Nanobody design against a Flavobacteriaceae helix-turn-helix protein

Target, a helix-turn-helix protein from Flavobacteriaceae: MKTDSIILLKLIGRRIKELREQKNLSQLQLANEVDLSKTHLGRIERAESNVTVESLTRIANYFEVRITYFFESEE

Starting nanobody, numbered sequentially rather than by an antibody scheme: QVQLQESGGGLVQPGGSLTLSCAASGYTDGIALYGWFRQAPGKENEGVAAITVEDGRPTYADSVKGRFTISRDNAKDTVYLRMNSLKPEDTAIYYCASVDLSGWSSPILFYWGQGTQVTVSS

The predicted pose of the binder on its target:
């Protein structure tokens, strides 16, 4: 039986995009704040690339959320 | 490596209850969160419940809130999903998953169990 890690990567990407849009930031603006390229951030948001703990921690710190926020079930 | 083993699935009547277990073994020190996912026939996987290791904070999908309870036994690396008031719509294979956040420069690691079948039928 296949269980697909892409589901979790999609959750991470969606939650990053939601936080970014709530602050009216472009991908370029956010990428600059967290030391990523715009291209890399875009791929993370679209679940086309995995993310390191370092990168996700920088994003979490910027938005002042716990890193586990990106993995919690939606409410 | 982390291994996850689910158990506790079965056949139950509507309105009934089941408790699923997920036993974790291996290098579990880096796991930050455990979760339950499910896949019903012909549908995409959906998240059901999650619990953080650090402070035991649960979250739930709206479809199960008030009926399901996730908990963790801090002595045994075992996560539970207590399912009450079961409905035919809850019929699915239920998977345990874990998220390891210990590797700073490494990609985030996800571990999945093999799944346990829950069938809710008259």
């Amino acid at each position: 039986m296949k269980t697909d890690s892409i589901i979790l990567l999609k959750l991470i990407g969606r939650r990053i995009k939601e936080l970014r849009e709530q602050k009216n930031l472009s991908q370029l603006q956010l990428a600059n704040e967290v030391d990523l390229s715009k291209t890399h951030l875009g791929r993370i948001e679209r679940a086309e690339s995995n993310v390191t703990v370092e990168s996700l921690t920088r994003i979490a710190n910027y938005f002042e959320v716990r890193i586990t926020y990106f993995f919690e079930s939606e409410e | 490596q982390v291994q996850l083993q689910e158990s506790g699935g079965g056949l139950v009547q509507p309105g009934g209850s089941l408790t699923l277990s997920c036993a974790a073994s291996g290098y579990t020190d880096g796991i930050a969160l455990y979760g339950w996912f499910r896949q019903a026939p012909g549908k995409e996987n959906e998240g059901v419940a999650a619990i953080t290791v650090e402070d035991g904070r649960p979250t739930y999908a709206d479809s199960v809130k008030g009926r399901f309870t996730i908990s963790r036994d801090n002595a045994k690396d075992t996560v539970y999903l207590r399912m009450n008031s079961l409905k035919p719509e809850d019929t699915a294979i239920y998977y345990c998953a874990s998220v390891d956040l210990s590797g700073w420069s490494s990609p985030i690691l996800f571990y999945w169990g093999q799944g346990t079948q829950v069938t809710v039928s008259s």

All structures and effects on binding described here were computed, and none was measured.

Variant 1. Leu101Ile changed the branching of a hydrophobic side chain in the binder's CDR3. The starting design, which served as the parent sequence, had no reliable docked position, so no contacts could be assigned to the leucine. Predicted affinity was essentially unchanged. The variant could not be placed with confidence either, and the leucine was kept.

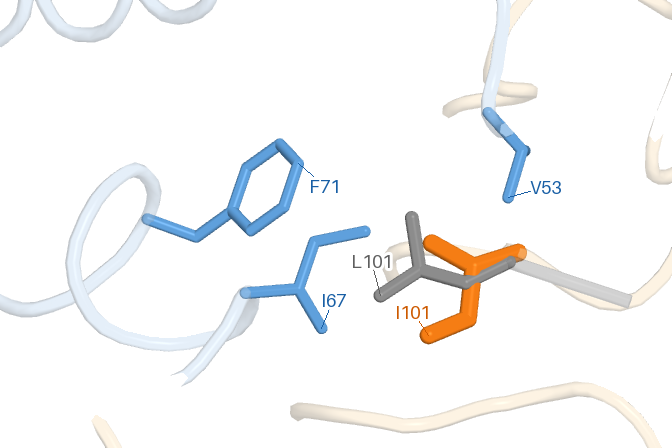
Leu101Ile near target Val53, Ile67 and Phe71, with the old side chain in gray, the new one in orange and target residues in blue. In every panel, a dashed line is a polar contact in that particular model; the discussion ignores those that don't recur across predictions.

Variant 2. Ser105Ala removed a hydroxyl group from CDR3, at a position whose partners were likewise unknown. The predicted effect was neutral. The binding mode remained uncertain, so the result said little about the role of the hydroxyl, and the parent sequence stood.

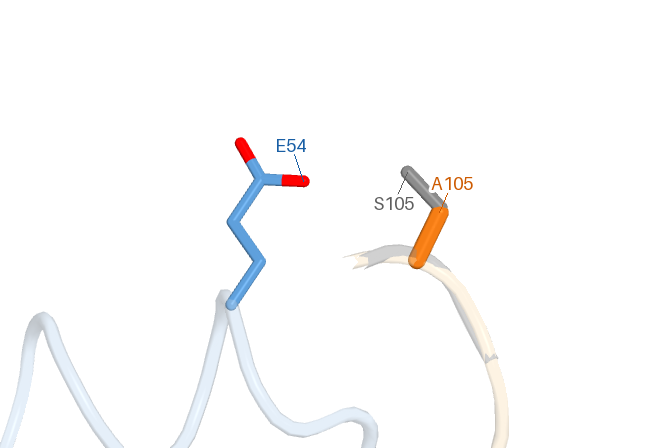
Ser105Ala beside target Glu54.

Variant 3. Leu33Asp replaced a hydrophobic CDR1 residue, also without assignable contacts, with a short acidic one. This variant ranked worse and was dropped. With no dependable model of either complex, contacts could not explain the result, although a carboxylate is generally more costly than a leucine to shield from water.

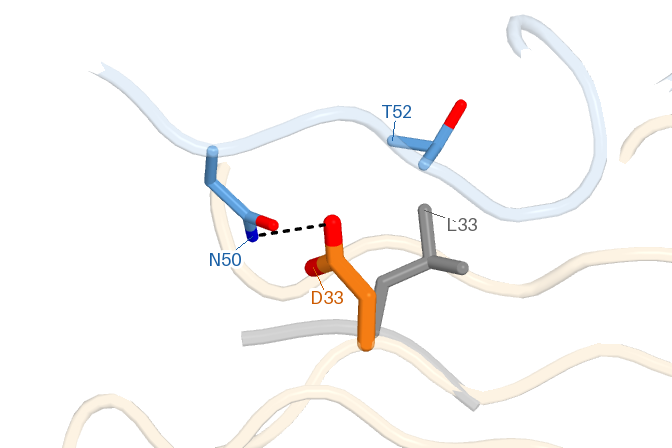
Leu33Asp in an overlay of the two binders, with target Asn50 and Thr52.

Variant 4. Phe110Met exchanged an aromatic ring in CDR3 for a flexible nonpolar chain. What the phenylalanine touched could not yet be determined. Predicted binding stayed about the same, and no clear arrangement on the target emerged. The phenylalanine was retained.

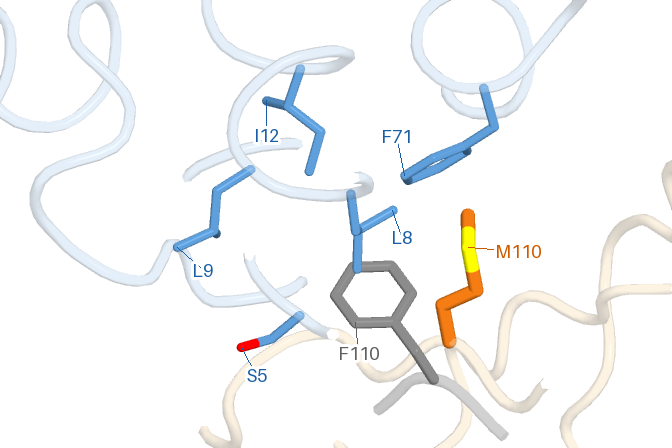
Phe110Met among target Ser5, Leu8, Leu9, Ile12 and Phe71.

Variant 5. Ser105Gly removed the side chain of the CDR3 serine altogether, again with no known contacts to lose. The variant ranked level with the parent sequence and was not adopted. Like alanine at this position, the more flexible glycine left the binding mode unresolved.

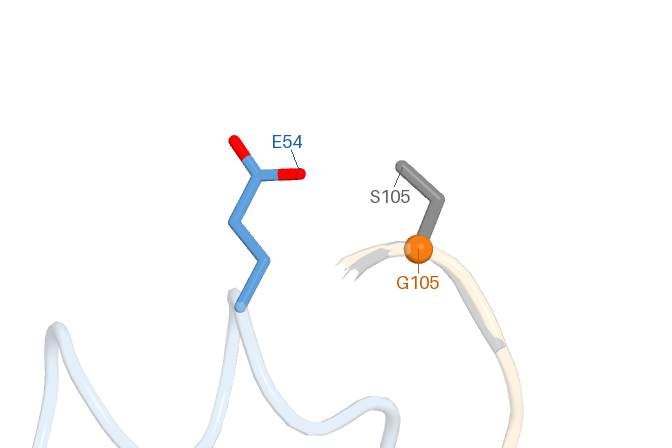
Ser105Gly beside target Glu54.

Variant 6. Arg57His put a shorter, mostly uncharged side chain in place of a CDR2 arginine that had no established partners. Predicted affinity increased, and this variant became the parent sequence. The complex could now be modelled with confidence, although the histidine only grazed target Arg66 and Glu72. Such light contact suggested that the benefit came from removing the arginine, whose long, positive side chain may have been unwelcome near target Arg66.

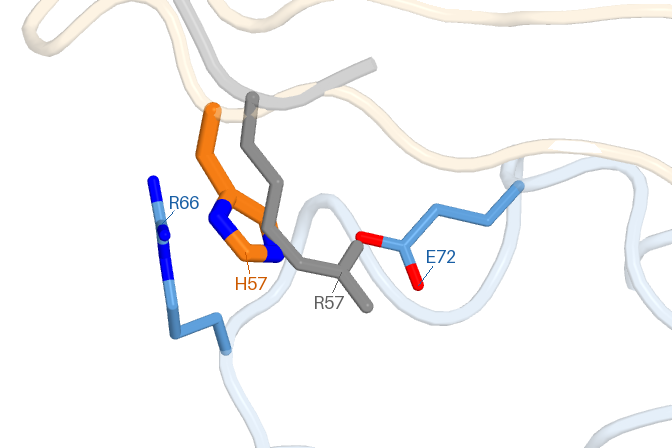
Arg57His near target Arg66 and Glu72.

Variant 7. Thr52Val swapped a hydroxyl for a methyl group in CDR2, where the binder's threonine rested against target Thr68. Predicted binding was stronger, and the substitution was carried forward. The valine kept that contact, while binder Leu33 came to lie against target Glu72, binder Thr59 met target Ser73, and the backbone of binder Ala50 formed a hydrogen bond to the same serine. A nonpolar group of similar shape probably let this face of the nanobody settle closer to the target's C-terminal segment.

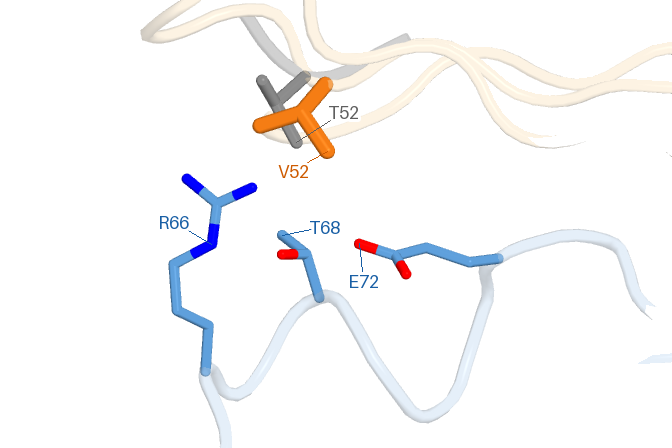
Thr52Val with target Arg66, Thr68 and Glu72.

Variant 8. Val52Glu introduced a longer, negatively charged side chain where the binder's valine touched target Thr68. The predicted effect was negative, so valine stayed. The glutamate still reached target Thr68 and added packing and a salt bridge with target Arg66. Elsewhere, however, binder Leu33 parted from target Glu72, binder Phe37 left target Ile7, and the backbone of binder Ala49 lost its hydrogen bond to target Ser73. The ion pair apparently did not repay the disturbance caused by a larger, acidic residue close to target Glu72.

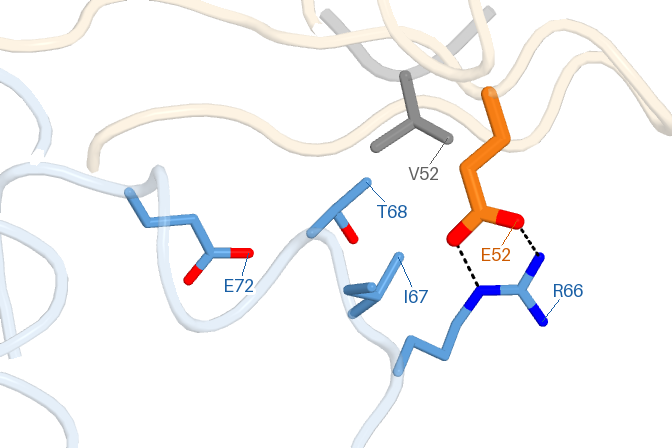
Val52Glu with target Arg66, Ile67, Thr68 and Glu72.

Variant 9. Ile108Gly removed a CDR3 side chain that packed against target Val51, Leu56 and Phe71. The isoleucine's backbone also hydrogen-bonded to target Asn50 and to the backbone of target Val51. Predicted affinity decreased sharply, and the variant was discarded. It no longer had a dependable position on the target. Glycine probably both emptied a hydrophobic site and loosened the stretch of backbone that made the hydrogen bonds.

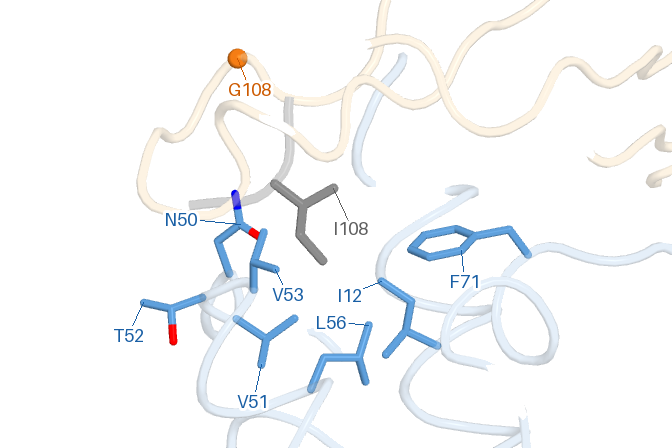
Ile108Gly in an overlay of the two designs, with target residues including Asn50, Val51, Leu56 and Phe71.

Variant 10. Gly103Ser added a small polar side chain at a CDR3 position that only brushed target Val53. The variant ranked better and became the parent sequence. The serine's contact with target Val53 was just as marginal, so the interface did not explain the gain. Serine may have restricted the loop's flexibility in a helpful way.

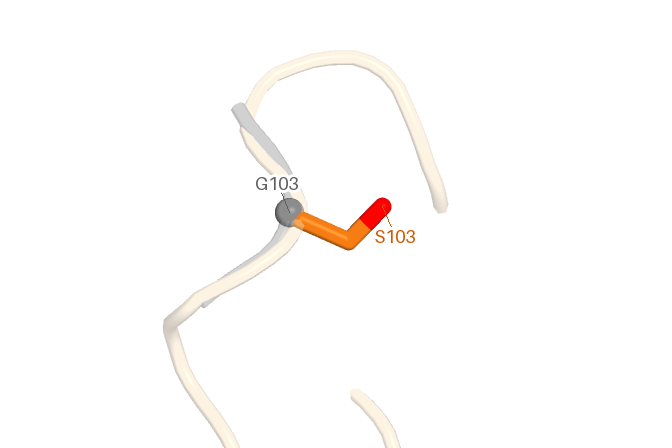
Gly103Ser, with no target residue close enough to be drawn.

Variant 11. Thr59Lys placed a long, basic side chain in CDR2. The binder's threonine lay against target Glu72 and Ser73 and hydrogen-bonded to the backbone of that serine. Predicted binding was much weaker, and the threonine was kept. The lysine touched only target Glu72, and the backbones of binder Ala49 and Ala50 also lost their hydrogen bonds to target Ser73. Binder Trp104 gained a backbone-to-backbone hydrogen bond with target Val53, but this evidently did not compensate. In this sequence, the threonine seemed to be what held target Ser73 in place.

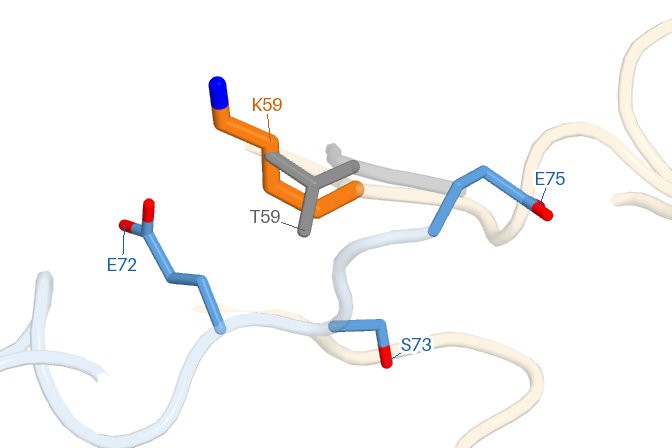
Thr59Lys with target Glu72, Ser73 and Glu75.

Variant 12. Ile108Tyr brought a large aromatic side chain into CDR3. In the parent sequence, the isoleucine nestled among target Val51, Val53, Leu56 and Phe71, with its backbone paired to that of target Val51. The variant ranked far worse and was set aside. As with glycine, the complex could no longer be modelled reliably. The ring and its hydroxyl were probably too bulky and polar for a site suited to a compact aliphatic group.

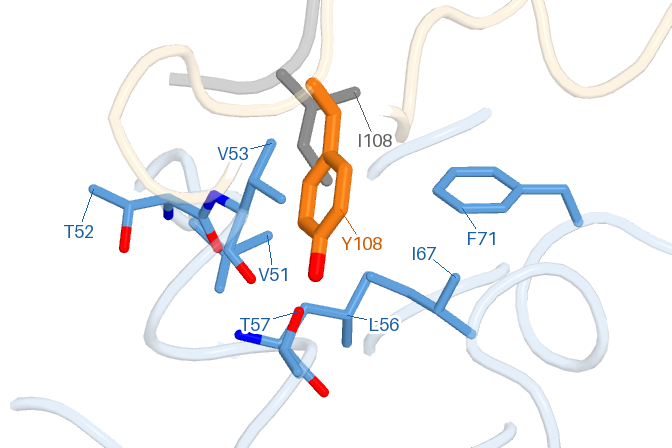
Ile108Tyr in an overlay of the two designs, with target residues including Val51, Val53, Leu56 and Phe71.

Variant 13. Ala50Thr enlarged a CDR2 residue that touched target Glu72 and hydrogen-bonded through its backbone to target Ser73. The predicted effect was positive, and the substitution joined the parent sequence. The threonine packed against both target residues, although the backbone hydrogen bond was absent from this model. The larger side chain likely filled space along the target's C-terminal segment and placed a hydroxyl near its polar groups.

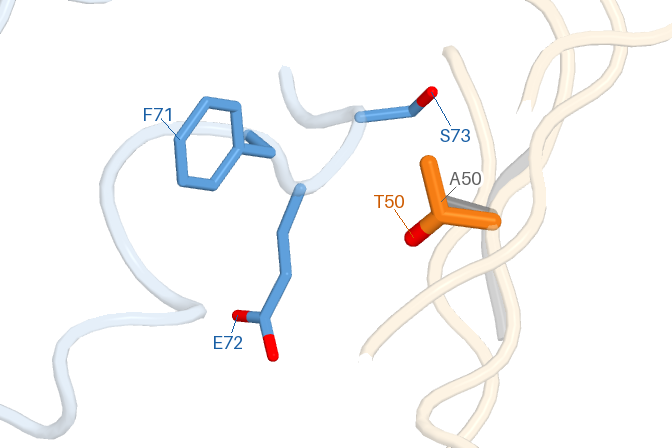
Ala50Thr with target Phe71, Glu72 and Ser73.

Variant 14. Thr59Lys was tried again, now with threonine at binder position 50. As before, binder Thr59 touched target Glu72 and Ser73 and hydrogen-bonded to the serine's backbone. Predicted affinity increased, and the lysine was carried forward. It packed against both target residues, while binder Thr50 took over the hydrogen bond to the backbone of target Ser73. Binder Val52 gained contact with target Glu72, and binder Leu33 shifted to that glutamate from target Thr68. Only Ala50Thr distinguished this variant from variant 11, so the effect of the lysine depended on its neighbor. With binder Thr50 securing the serine, a positive charge could probably complement the acidic end of the target, although no salt bridge appeared.

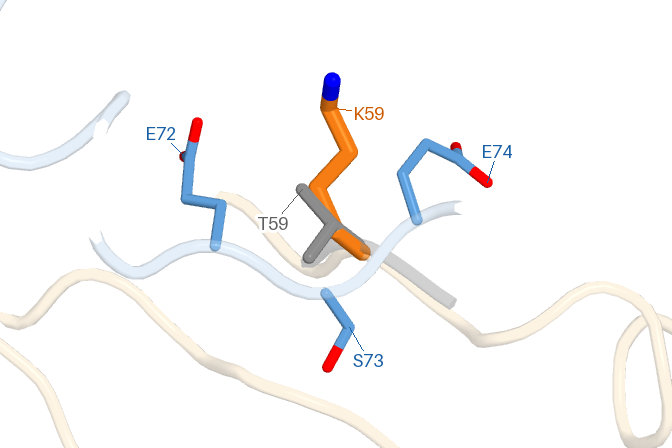
Thr59Lys with target Glu72, Ser73 and Glu74.

Variant 15. Val52Tyr put an aromatic ring where the binder's valine fitted against target Thr68 and Glu72. Predicted binding was far weaker, and valine was retained. The tyrosine kept only the contact with target Thr68. Binder Leu33 also lost target Glu72, and the backbone hydrogen bonds from binder Ala49 and Thr50 to target Ser73 disappeared. New packing and backbone bonding between binder Trp104 and target Val53 did not make up the loss. As with glutamate, a larger side chain here seemed to pry the target's C-terminal segment away.

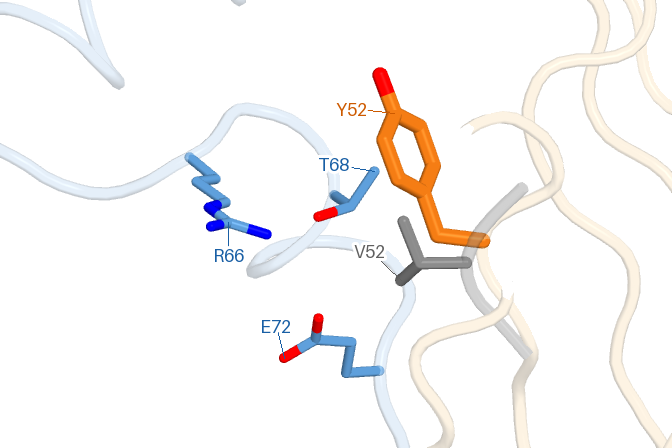
Val52Tyr with target Arg66, Thr68 and Glu72.

Variant 16. Leu101Ile was revisited in a well-defined complex, where the CDR3 leucine packed against target Val53, Ile67 and Phe71. Predicted affinity hardly moved, and the leucine stayed. Isoleucine preserved the contacts with target Val53 and Ile67 but did not reach target Phe71. This hydrophobic patch appeared to accept either shape.

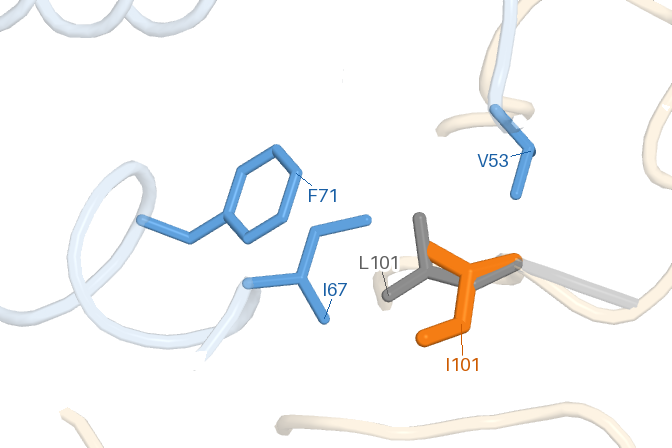
Leu101Ile with target Val53, Ile67 and Phe71.

Variant 17. Ser106Thr added a methyl group to a CDR3 residue whose backbone hydrogen-bonded to that of target Val53. The variant ranked about the same and was not adopted. The threonine lacked that bond and only skimmed target Val51, Thr52 and Val53, while the backbone of binder Tyr60 gained a hydrogen bond to target Glu75. These changes may have offset each other.

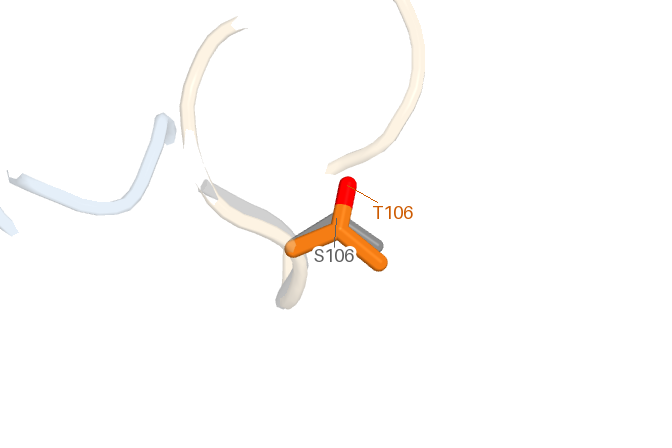
Ser106Thr, with no target residue close enough to be drawn.

Variant 18. His57Thr replaced the CDR2 histidine, which lightly touched target Arg66 and Glu72, with a smaller polar residue. The predicted effect was negligible, so histidine remained. The threonine made only faint contact with target Arg66. This supported the inference that the earlier gain at this position came from losing arginine rather than from any specific interaction of histidine.

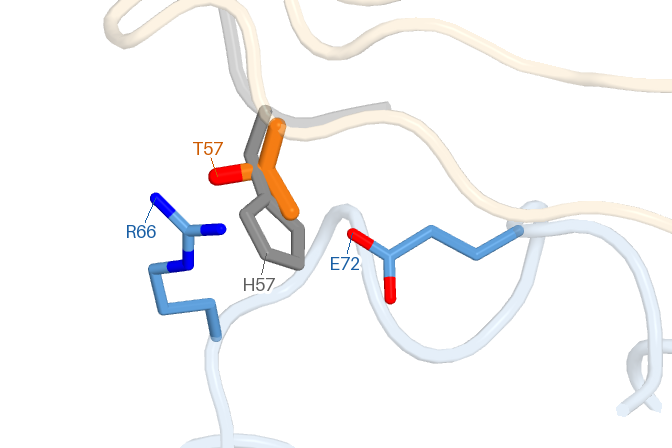
His57Thr near target Arg66 and Glu72.

Variant 19. Ile108Val shortened the CDR3 side chain that packed against target Val51, Val53, Leu56 and Phe71, at a position whose backbone hydrogen-bonded to target Asn50 and Val51. Predicted binding was comparable to that of the parent sequence, which was kept. Valine preserved the hydrogen bonds but packed only against target Phe71. Taken with glycine and tyrosine, this suggested that a compact, beta-branched residue supporting the backbone pairing mattered more than filling the site completely.

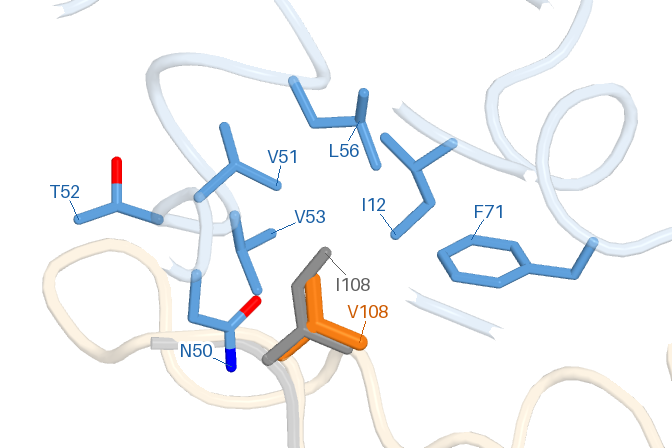
Ile108Val with target residues including Asn50, Val51, Val53, Leu56 and Phe71.

The best design overall was variant 14, carrying Ala50Thr/Thr52Val/Arg57His/Thr59Lys/Gly103Ser. It ranked far better than the starting nanobody, and its interface was predicted with confidence.

Final sequence: QVQLQESGGGLVQPGGSLTLSCAASGYTDGIALYGWFRQAPGKENEGVATIVVEDGHPKYADSVKGRFTISRDNAKDTVYLRMNSLKPEDTAIYYCASVDLSSWSSPILFYWGQGTQVTVSS

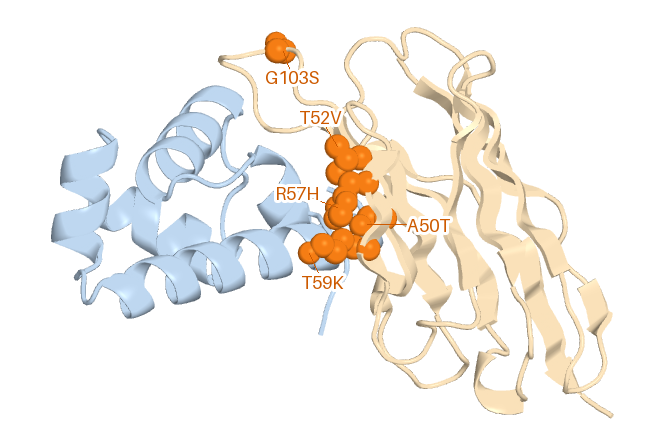
The whole final complex, with the target in pale blue, the binder in pale orange and side chains that differ from the start as orange spheres.

The predictions favored a binder that covered the hydrophobic surface around target Phe71 while pairing with the neighboring backbone. Binder Leu33, Val99, Leu101, Ile108 and Phe110 all met that phenylalanine, and binder Ser106 and Ile108 bonded to the backbone of target Val53 and Val51. Binder position 108 called for isoleucine or valine, and position 101 accepted leucine or isoleucine. Binder Phe37, Phe110 and Trp112 covered the target's N-terminal helix around Leu8, binder Trp104 engaged target Glu54 and Thr57, and binder Asp55 formed a salt bridge with target Arg66. None of these last five binder residues was varied in a well-defined complex, so their preferences remained open.

Along target Thr68, Glu72 and Ser73, the predictions favored a small nonpolar residue at binder position 52, threonine at 50, and lysine at 59 only once Thr50 was present. Histidine or threonine suited binder position 57, and serine was preferred to glycine at 103. They disfavored glycine or tyrosine at binder position 108, glutamate or tyrosine at 52, arginine at 57 and, on less structural evidence, aspartate at 33. Substitutions that cost the hydrogen bond from binder Ala49 to target Ser73 consistently ranked worse, even when they added a salt bridge or a hydrogen bond elsewhere.